# Side-chain replacements in an antibody against a Lacticaseibacillus protein

The target was a cytosolic protein from Lacticaseibacillus.

Target sequence: METYNDVLKLLKRYGTYVHLGKRLYDMELVAIELDRLHKTGLLENSDYARAKIILNHAHEEEVRNPLKLTTRRKDTDDR

Starting antibody Fv, numbered sequentially along each chain: VH: QVQLVQSGAEVKKPGSSVKVSCKASGGNFSKSVFSWVRQAPGQGLEWMGGIYLIYRTANYAQKFQGRVTITADESTSTAYMELSSLRSEDTAVYYCARDEYNPFRDPDLDVWGQGTMVTVSS VL: QSVLTQPPSVSGAPGQRVTISCTGGNSNIGYFDSIHWYQQLPGAAPKLLIYGSNKRPSGVPDRFSGSQSGTSASLAITGLQADDEADYYCQSWDLVTLIGFFGGGTQLTVL

Backbone model:
Amino acid sequence: METYNDVLKLLKRYGTYVHLGKRLYDMELVAIELDRLHKTGLLENSDYARAKIILNHAHEEEVRNPLKLTTRRKDTDDR
Amino acid sequence: QVQLVQSGAEVKKPGSSVKVSCKASGGNFSKSVFSWVRQAPGQGLEWMGGIYLIYRTANYAQKFQGRVTITADESTSTAYMELSSLRSEDTAVYYCARDEYNPFRDPDLDVWGQGTMVTVSS
Amino acid sequence: QSVLTQPPSVSGAPGQRVTISCTGGNSNIGYFDSIHWYQQLPGAAPKLLIYGSNKRPSGVPDRFSGSQSGTSASLAITGLQADDEADYYCQSWDLVTLIGFFGGGTQLTVL
Repeated sequence: METYNDVLKLLKRYGTYVHLGKRLYDMELVAIELDRLHKTGLLENSDYARAKIILNHAHEEEVRNPLKLTTRRKDTDDR
Repeated sequence: QVQLVQSGAEVKKPGSSVKVSCKASGGNFSKSVFSWVRQAPGQGLEWMGGIYLIYRTANYAQKFQGRVTITADESTSTAYMELSSLRSEDTAVYYCARDEYNPFRDPDLDVWGQGTMVTVSS
Repeated sequence: QSVLTQPPSVSGAPGQRVTISCTGGNSNIGYFDSIHWYQQLPGAAPKLLIYGSNKRPSGVPDRFSGSQSGTSASLAITGLQADDEADYYCQSWDLVTLIGFFGGGTQLTVL
């Protein structure tokens, strides 16, 4: 498992199909589903770790706008 | 602003249990990731366990597995940590801390409660 | 054996730079630049100082900075002030088990 598309194939084997046409939105749904499968014990630890690594890397490449990368949840909260 | 208010100090006997509450205000409770962290007098911080409310799944440090239970009540916006079979070495300040779930990064412990002193003595 | 190792103490004079190291022993820990740093002033709850290895929450001065290379991280404090005298903890997660870990803590003394 080496690419984002391989992560999608992994999810398809667990009955999850993610394709809504917006790549960043699709990635968020993939990330949430990976976490769900891991937390419920349905996904092997090695598959989860590799899929998470691939997904986070692909997400960083997709979000290459530095202004978006500097928008932190903590900085939007009034403290 | 998210704020966390913990229950008051407790004095317990060895072999008993303690349940500490952590009431959250502000933020989206259902997306919370809570951690429980303790600090014995003069010692460092020790992560005990946490709960992802989006999945209702708890994770525990191996040292506390079998003695700690972490739960939450969405209707009261309150997280709980229960530690059983108390020993004198469990004397510590117990903190709750909260982050909002983000599937693309690990939690950080941004907001902390004031701490709850639990003293275990005969 | 997922241990975050910090020096027990560091010291510096006012105005100087100090660094605090944090070293993990497991490839699952600190992955994705996820080493976080906390400051604990005497008698206070810990406070998030650096997150995601190098990012500062609002209100943390830019004389505090973080860096990470692999499973090794460093907190740097420049322009050292008396009020920086505190305990500092690094913290991260095992990617697979989602168990959290703190370093042993570093006591910073300002001479």

All structures and outcomes described here were predicted computationally and have not been verified by experiment.

## Round 1: Heavy-chain Y55V

The heavy-chain Y55V replacement, in CDR-H2, looked like a step backward in predicted binding. The tyrosine had rested against target D35 and K39, whereas the valine variant could not be placed reliably. Valine may have been too short to reach these residues. The starting design remained the reference, the best design so far.

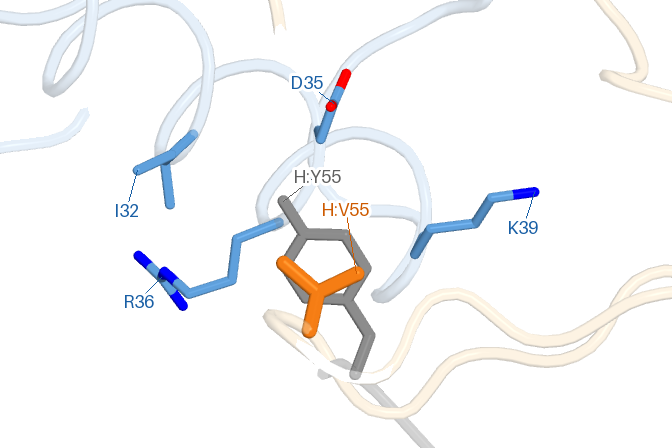
Heavy-chain Y55V near target I32, D35, R36 and K39, with the old side chain in gray, the new in orange and target residues in blue. Each close-up shows one of several predicted models, with close polar atoms joined by dashes; only those that persist from model to model count as bonds in the text.

## Round 2: Heavy-chain F104D

Heavy-chain F104D, in CDR-H3, was predicted to make the antibody a weaker binder than the reference. The phenylalanine had lain against target M27, E28, A31, L55 and H59, and no dependable binding geometry emerged with aspartate. A short, charged group was probably a poor substitute for the broad nonpolar ring, which was retained.

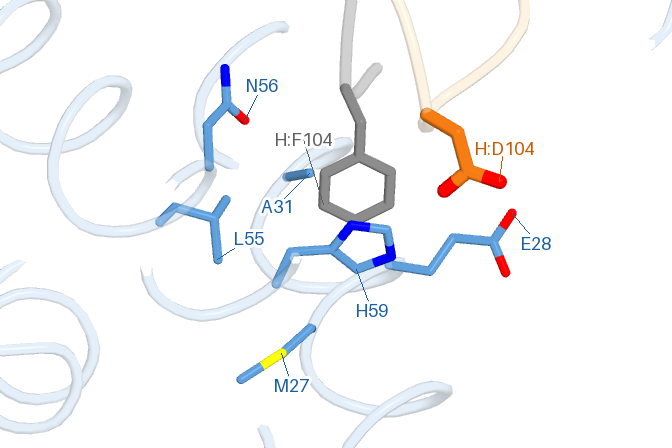
Heavy-chain F104D laid onto the earlier design's pose, with target M27, E28, A31, L55, N56 and H59.

## Round 3: Light-chain L95Y

In terms of predicted binding, light-chain L95Y, in CDR-L3, was an improvement and became the reference. Leucine had touched target A49. Tyrosine kept that contact, reached target Y48 and made a backbone hydrogen bond to target H38.

The antibody shifted, bringing light-chain Y31 and F32 against target A49, and F32 against target Y48, while light-chain V96 lost its backbone bond to target H38. Broader coverage of this helical surface may have accounted for the gain.

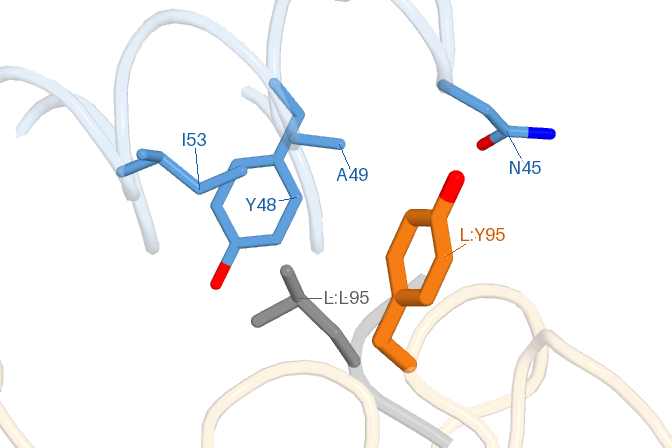
Light-chain L95Y beside target N45, Y48, A49 and I53.

## Round 4: Light-chain L98S

The light-chain L98S variant, also in CDR-L3, looked like an advance in modelled binding and was carried forward. Leucine had leaned on target K39, whereas serine formed a hydrogen bond with it, suggesting that a small polar group suited this spot.

Light-chain Y95 gained contact with target K52 and a hydrogen bond to the backbone of target A49. Light-chain F32 traded target Y48 and A49 for N56, and light-chain Y31 left target A49.

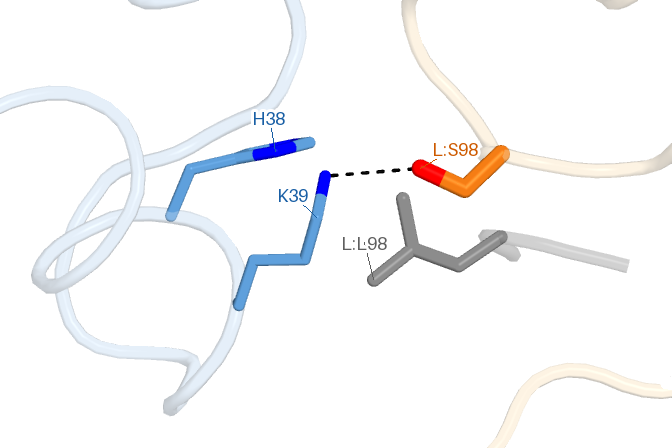
Light-chain L98S beside target H38 and K39.

## Round 5: Heavy-chain F104H/light-chain F32Y

Heavy-chain F104H/light-chain F32Y was expected to make binding far weaker than in the reference. Heavy-chain F104 had occupied the patch around target M27 and L55, while light-chain F32, in CDR-L1, had met target K52, I53 and N56. The variant's placement was uncertain. Both rings had become more polar, but their effects could not be separated, and neither change was kept.

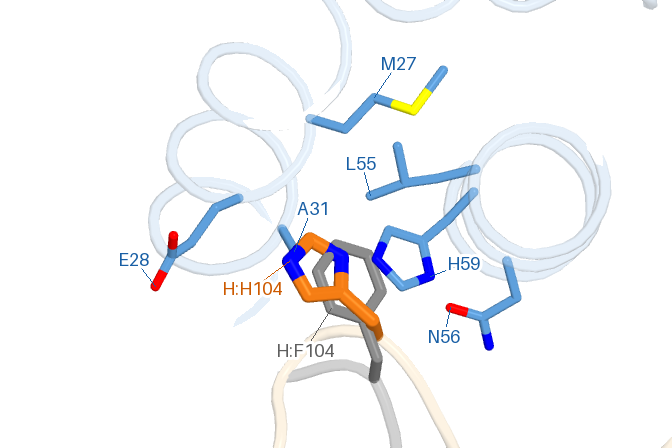
Heavy-chain F104H among target M27, E28, A31, L55, N56 and H59.

## Round 6: Light-chain S98K

For computed binding, light-chain S98K was a large step backward, so serine stayed. The hydrogen bond to target K39 gave way to one with target Y48. Heavy-chain Y52 lost target K39, and heavy-chain Y55 lost both its contact with target D35 and its bond to the backbone of target I32.

Gains elsewhere, including a backbone bond from heavy-chain F104 to target N56, did not compensate. A long, positive side chain near target K39 may have unsettled this region.

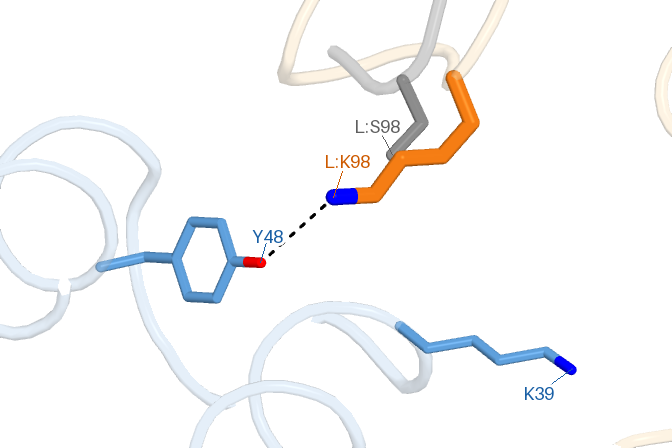
Light-chain S98K with target K39 and Y48.

## Round 7: Heavy-chain Y52W

Heavy-chain Y52W, in CDR-H2, looked like a setback in the prediction and was dropped. Tyrosine had lain against target K39, but tryptophan found no lasting contact. The larger ring system perhaps could not settle alongside the lysine in the same way.

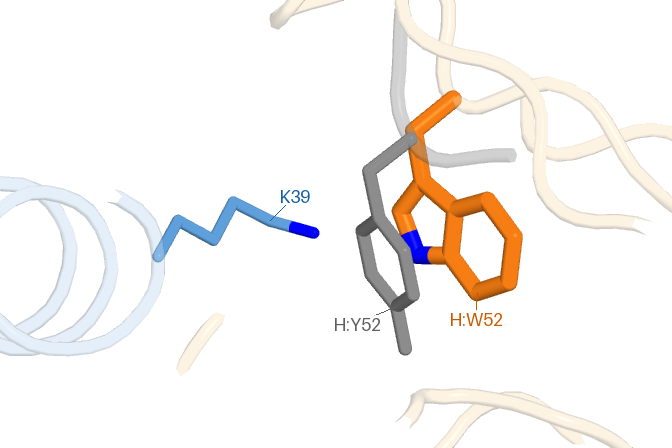
Heavy-chain Y52W near target K39.

## Round 8: Heavy-chain P103I/light-chain Y95I

Heavy-chain P103I/light-chain Y95I was predicted to strengthen binding, and the pair entered the reference. In CDR-H3, isoleucine preserved proline's contacts with target A31 and I32 and its backbone hydrogen bond to target K52. Light-chain I95 still met target A49, K52 and I53, but lacked tyrosine's bond to the A49 backbone.

The antibody shifted. Heavy-chain F104 and light-chain V96 gained backbone hydrogen bonds to target N56 and H38, respectively, and light-chain K55 formed a salt bridge with target E60. Meanwhile, heavy-chain Y52 left target K39, and heavy-chain Y55 lost target I32 and D35. The benefit may have come from this repositioning, although neither replacement could be credited alone.

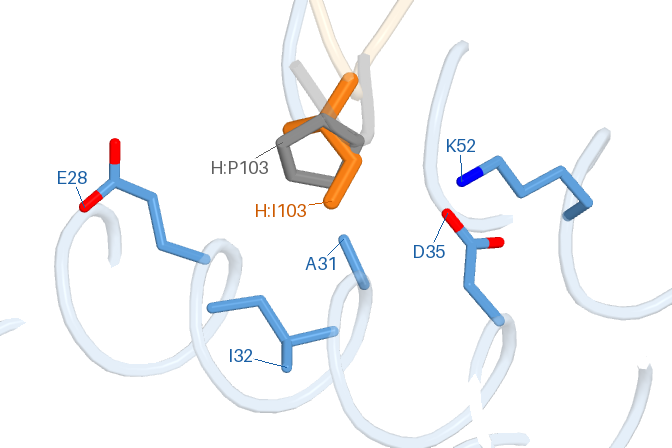
Heavy-chain P103I beside target E28, A31, I32, D35 and K52.

## Round 9: Heavy-chain F104S

In modelled binding, heavy-chain F104S fell far below the reference and was discarded. Phenylalanine had covered target M27, E28, A31, L55 and H59 while its backbone bonded to target N56. Serine gave no trustworthy arrangement of the complex, presumably because it offered too little nonpolar surface.

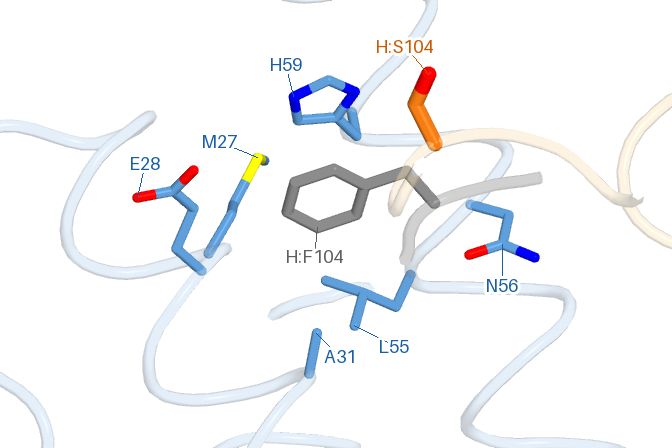
Heavy-chain F104S laid onto the earlier design's pose, with target M27, E28, A31, L55, N56 and H59.

## Round 10: Heavy-chain N28S

Heavy-chain N28S, in CDR-H1, looked about neutral for predicted binding, and the reference stood. Neither asparagine nor serine engaged the target consistently, so this exchange of small polar residues had no evident interaction to alter.

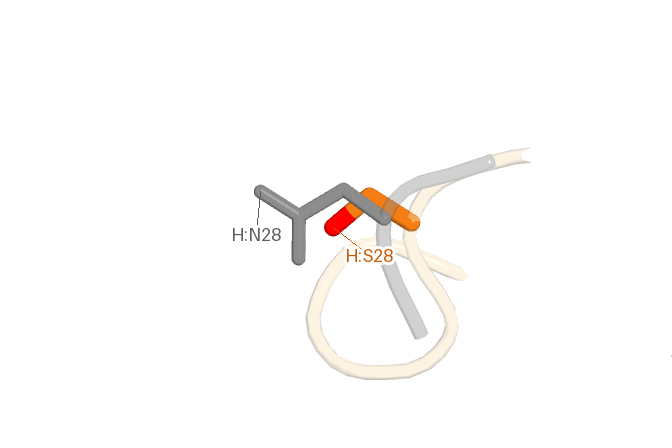
Heavy-chain N28S, with no target residue close enough to draw.

## Round 11: Heavy-chain F104V

Heavy-chain F104V was expected to leave the antibody a much weaker binder and was not adopted. Valine still touched target E28 and H59, but lost M27, A31, L55 and the backbone bond to N56. As the antibody moved, heavy-chain I103 reached target E28 and light-chain V96 lost its bond to target H38. Nonpolar character alone was apparently insufficient without the reach of the ring.

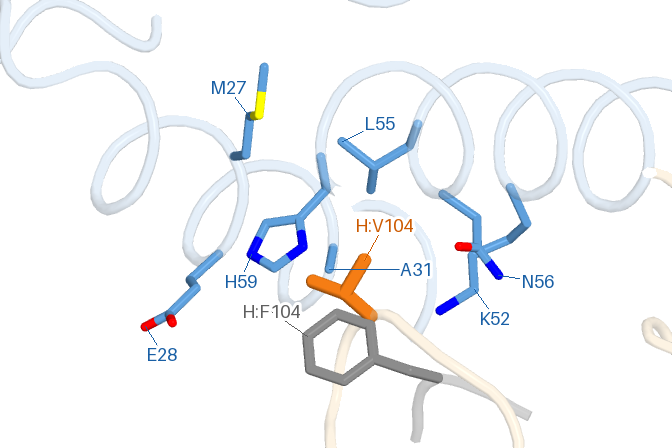
Heavy-chain F104V among target M27, E28, A31, K52, L55, N56 and H59.

## Round 12: Heavy-chain R105I/L109M

In terms of predicted binding, heavy-chain R105I/L109M, in CDR-H3, was a major loss, and the reference was unchanged. Arginine had only grazed target N56, and isoleucine made no persistent contact. Neither leucine nor methionine at heavy-chain position 109 engaged the target steadily. The contacts did not explain so large a decline.

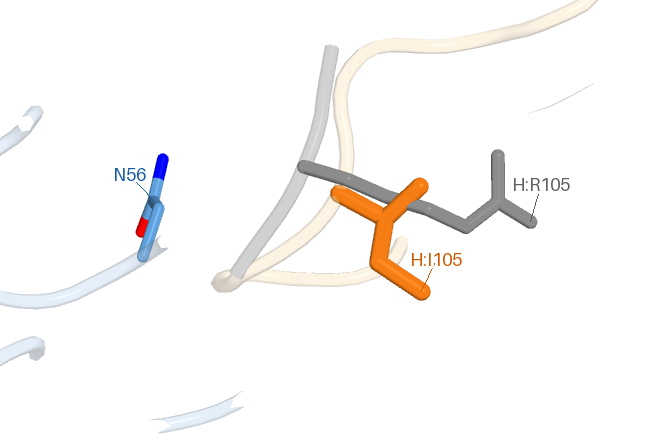
Heavy-chain R105I near target N56.

## Round 13: Light-chain S98D

Light-chain S98D looked like a step down in computed binding and was set aside. By this stage serine no longer held a stable target contact, and aspartate made none either, leaving the cause unclear. Together with the leucine and lysine results, this suggested a preference for a small, uncharged residue.

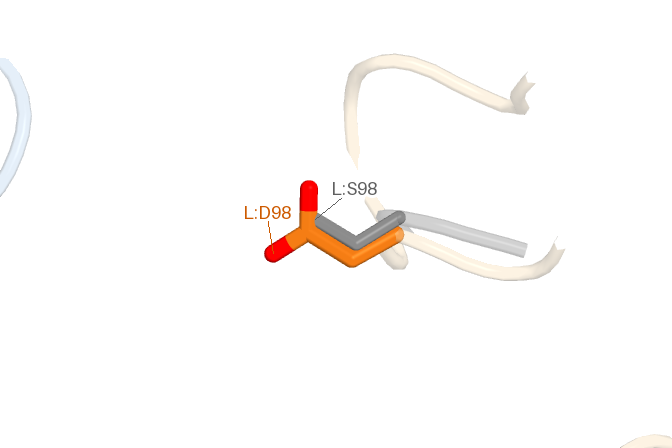
Light-chain S98D, with no target residue near enough to show.

## Round 14: Heavy-chain R105I

Heavy-chain R105I alone was predicted to weaken binding greatly, so arginine stayed. This replacement was therefore sufficient for a large loss without heavy-chain L109M. Again, only a glancing contact with target N56 disappeared. Arginine may have supported the loop's shape or charge balance, but the contacts established neither.

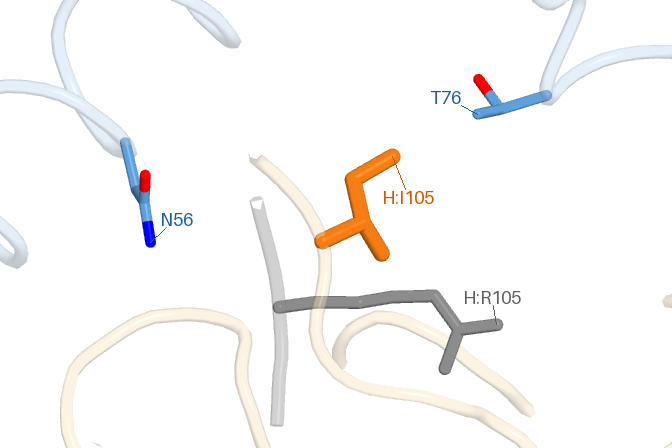
Heavy-chain R105I with target N56 and T76.

## Round 15: Heavy-chain V33I/D108T

For modelled binding, heavy-chain V33I/D108T was a step backward and was not kept. These positions, in CDR-H1 and CDR-H3 respectively, had no sustained target contact before or after. Nevertheless, heavy-chain F104 lost its backbone bond to target N56, and light-chain I95 parted from target I53. The effect seemed indirect and could not be assigned to either replacement.

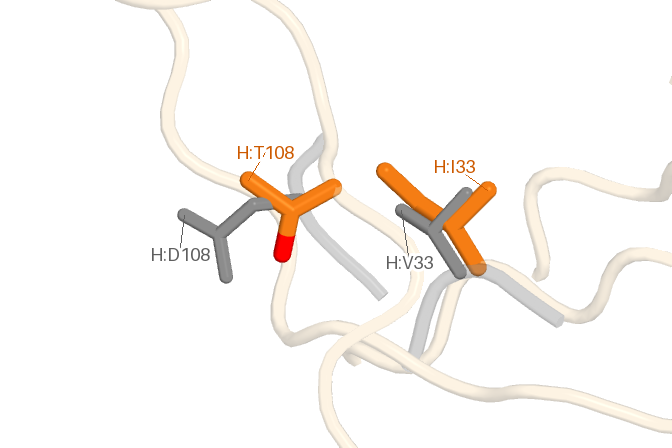
Heavy-chain V33I/D108T, with no target residue close enough to draw.

## Round 16: Light-chain Y31S

Light-chain Y31S, in CDR-L1, looked like a loss in predicted binding, and tyrosine was retained. Its ring had rested on target I53, which serine only brushed. The smaller side chain probably left more of that nonpolar residue exposed.

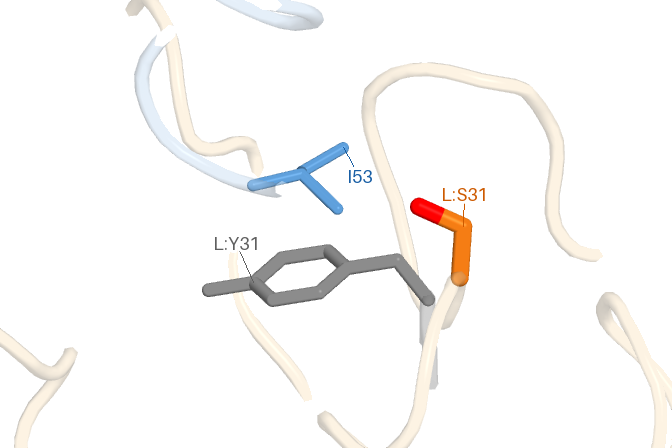
Light-chain Y31S beside target I53.

## The final design and what the predictions favored

The best design came from round 8 and differed from the start by heavy-chain P103I and light-chain L95I/L98S. Its predicted binding was far better than that of the starting antibody, and its interface was modelled with moderate confidence.

Final sequence: VH: QVQLVQSGAEVKKPGSSVKVSCKASGGNFSKSVFSWVRQAPGQGLEWMGGIYLIYRTANYAQKFQGRVTITADESTSTAYMELSSLRSEDTAVYYCARDEYNIFRDPDLDVWGQGTMVTVSS VL: QSVLTQPPSVSGAPGQRVTISCTGGNSNIGYFDSIHWYQQLPGAAPKLLIYGSNKRPSGVPDRFSGSQSGTSASLAITGLQADDEADYYCQSWDIVTSIGFFGGGTQLTVL

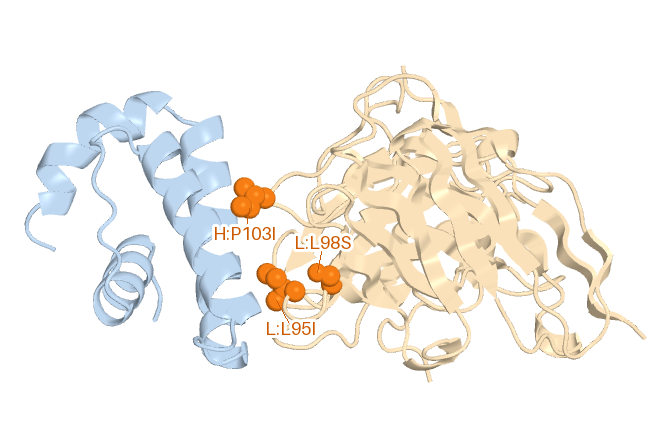
The final complex, with the target in pale blue, the antibody in pale orange and side chains differing from the start as orange spheres.

The predictions most clearly favored a large nonpolar ring at heavy-chain 104, against target M27, A31 and L55. They also favored isoleucines, tested as a pair, at heavy-chain 103 against target A31 and I32 and at light-chain 95 against target A49, K52 and I53. Aromatic residues flanked these positions, with light-chain Y31 and F32 on target I53 and heavy-chain Y55 on target K39. Polar links included the salt bridge from light-chain K55 to target E60 and the backbone bond from light-chain V96 to target H38.

Serine at light-chain 98 and arginine at heavy-chain 105 were preferred despite little direct contact in the final complex. The changes to avoid, according to the predictions, were smaller or more polar residues at heavy-chain 104, a charge at light-chain 98, isoleucine at heavy-chain 105, tryptophan at heavy-chain 52, and short side chains in place of heavy-chain Y55 or light-chain Y31.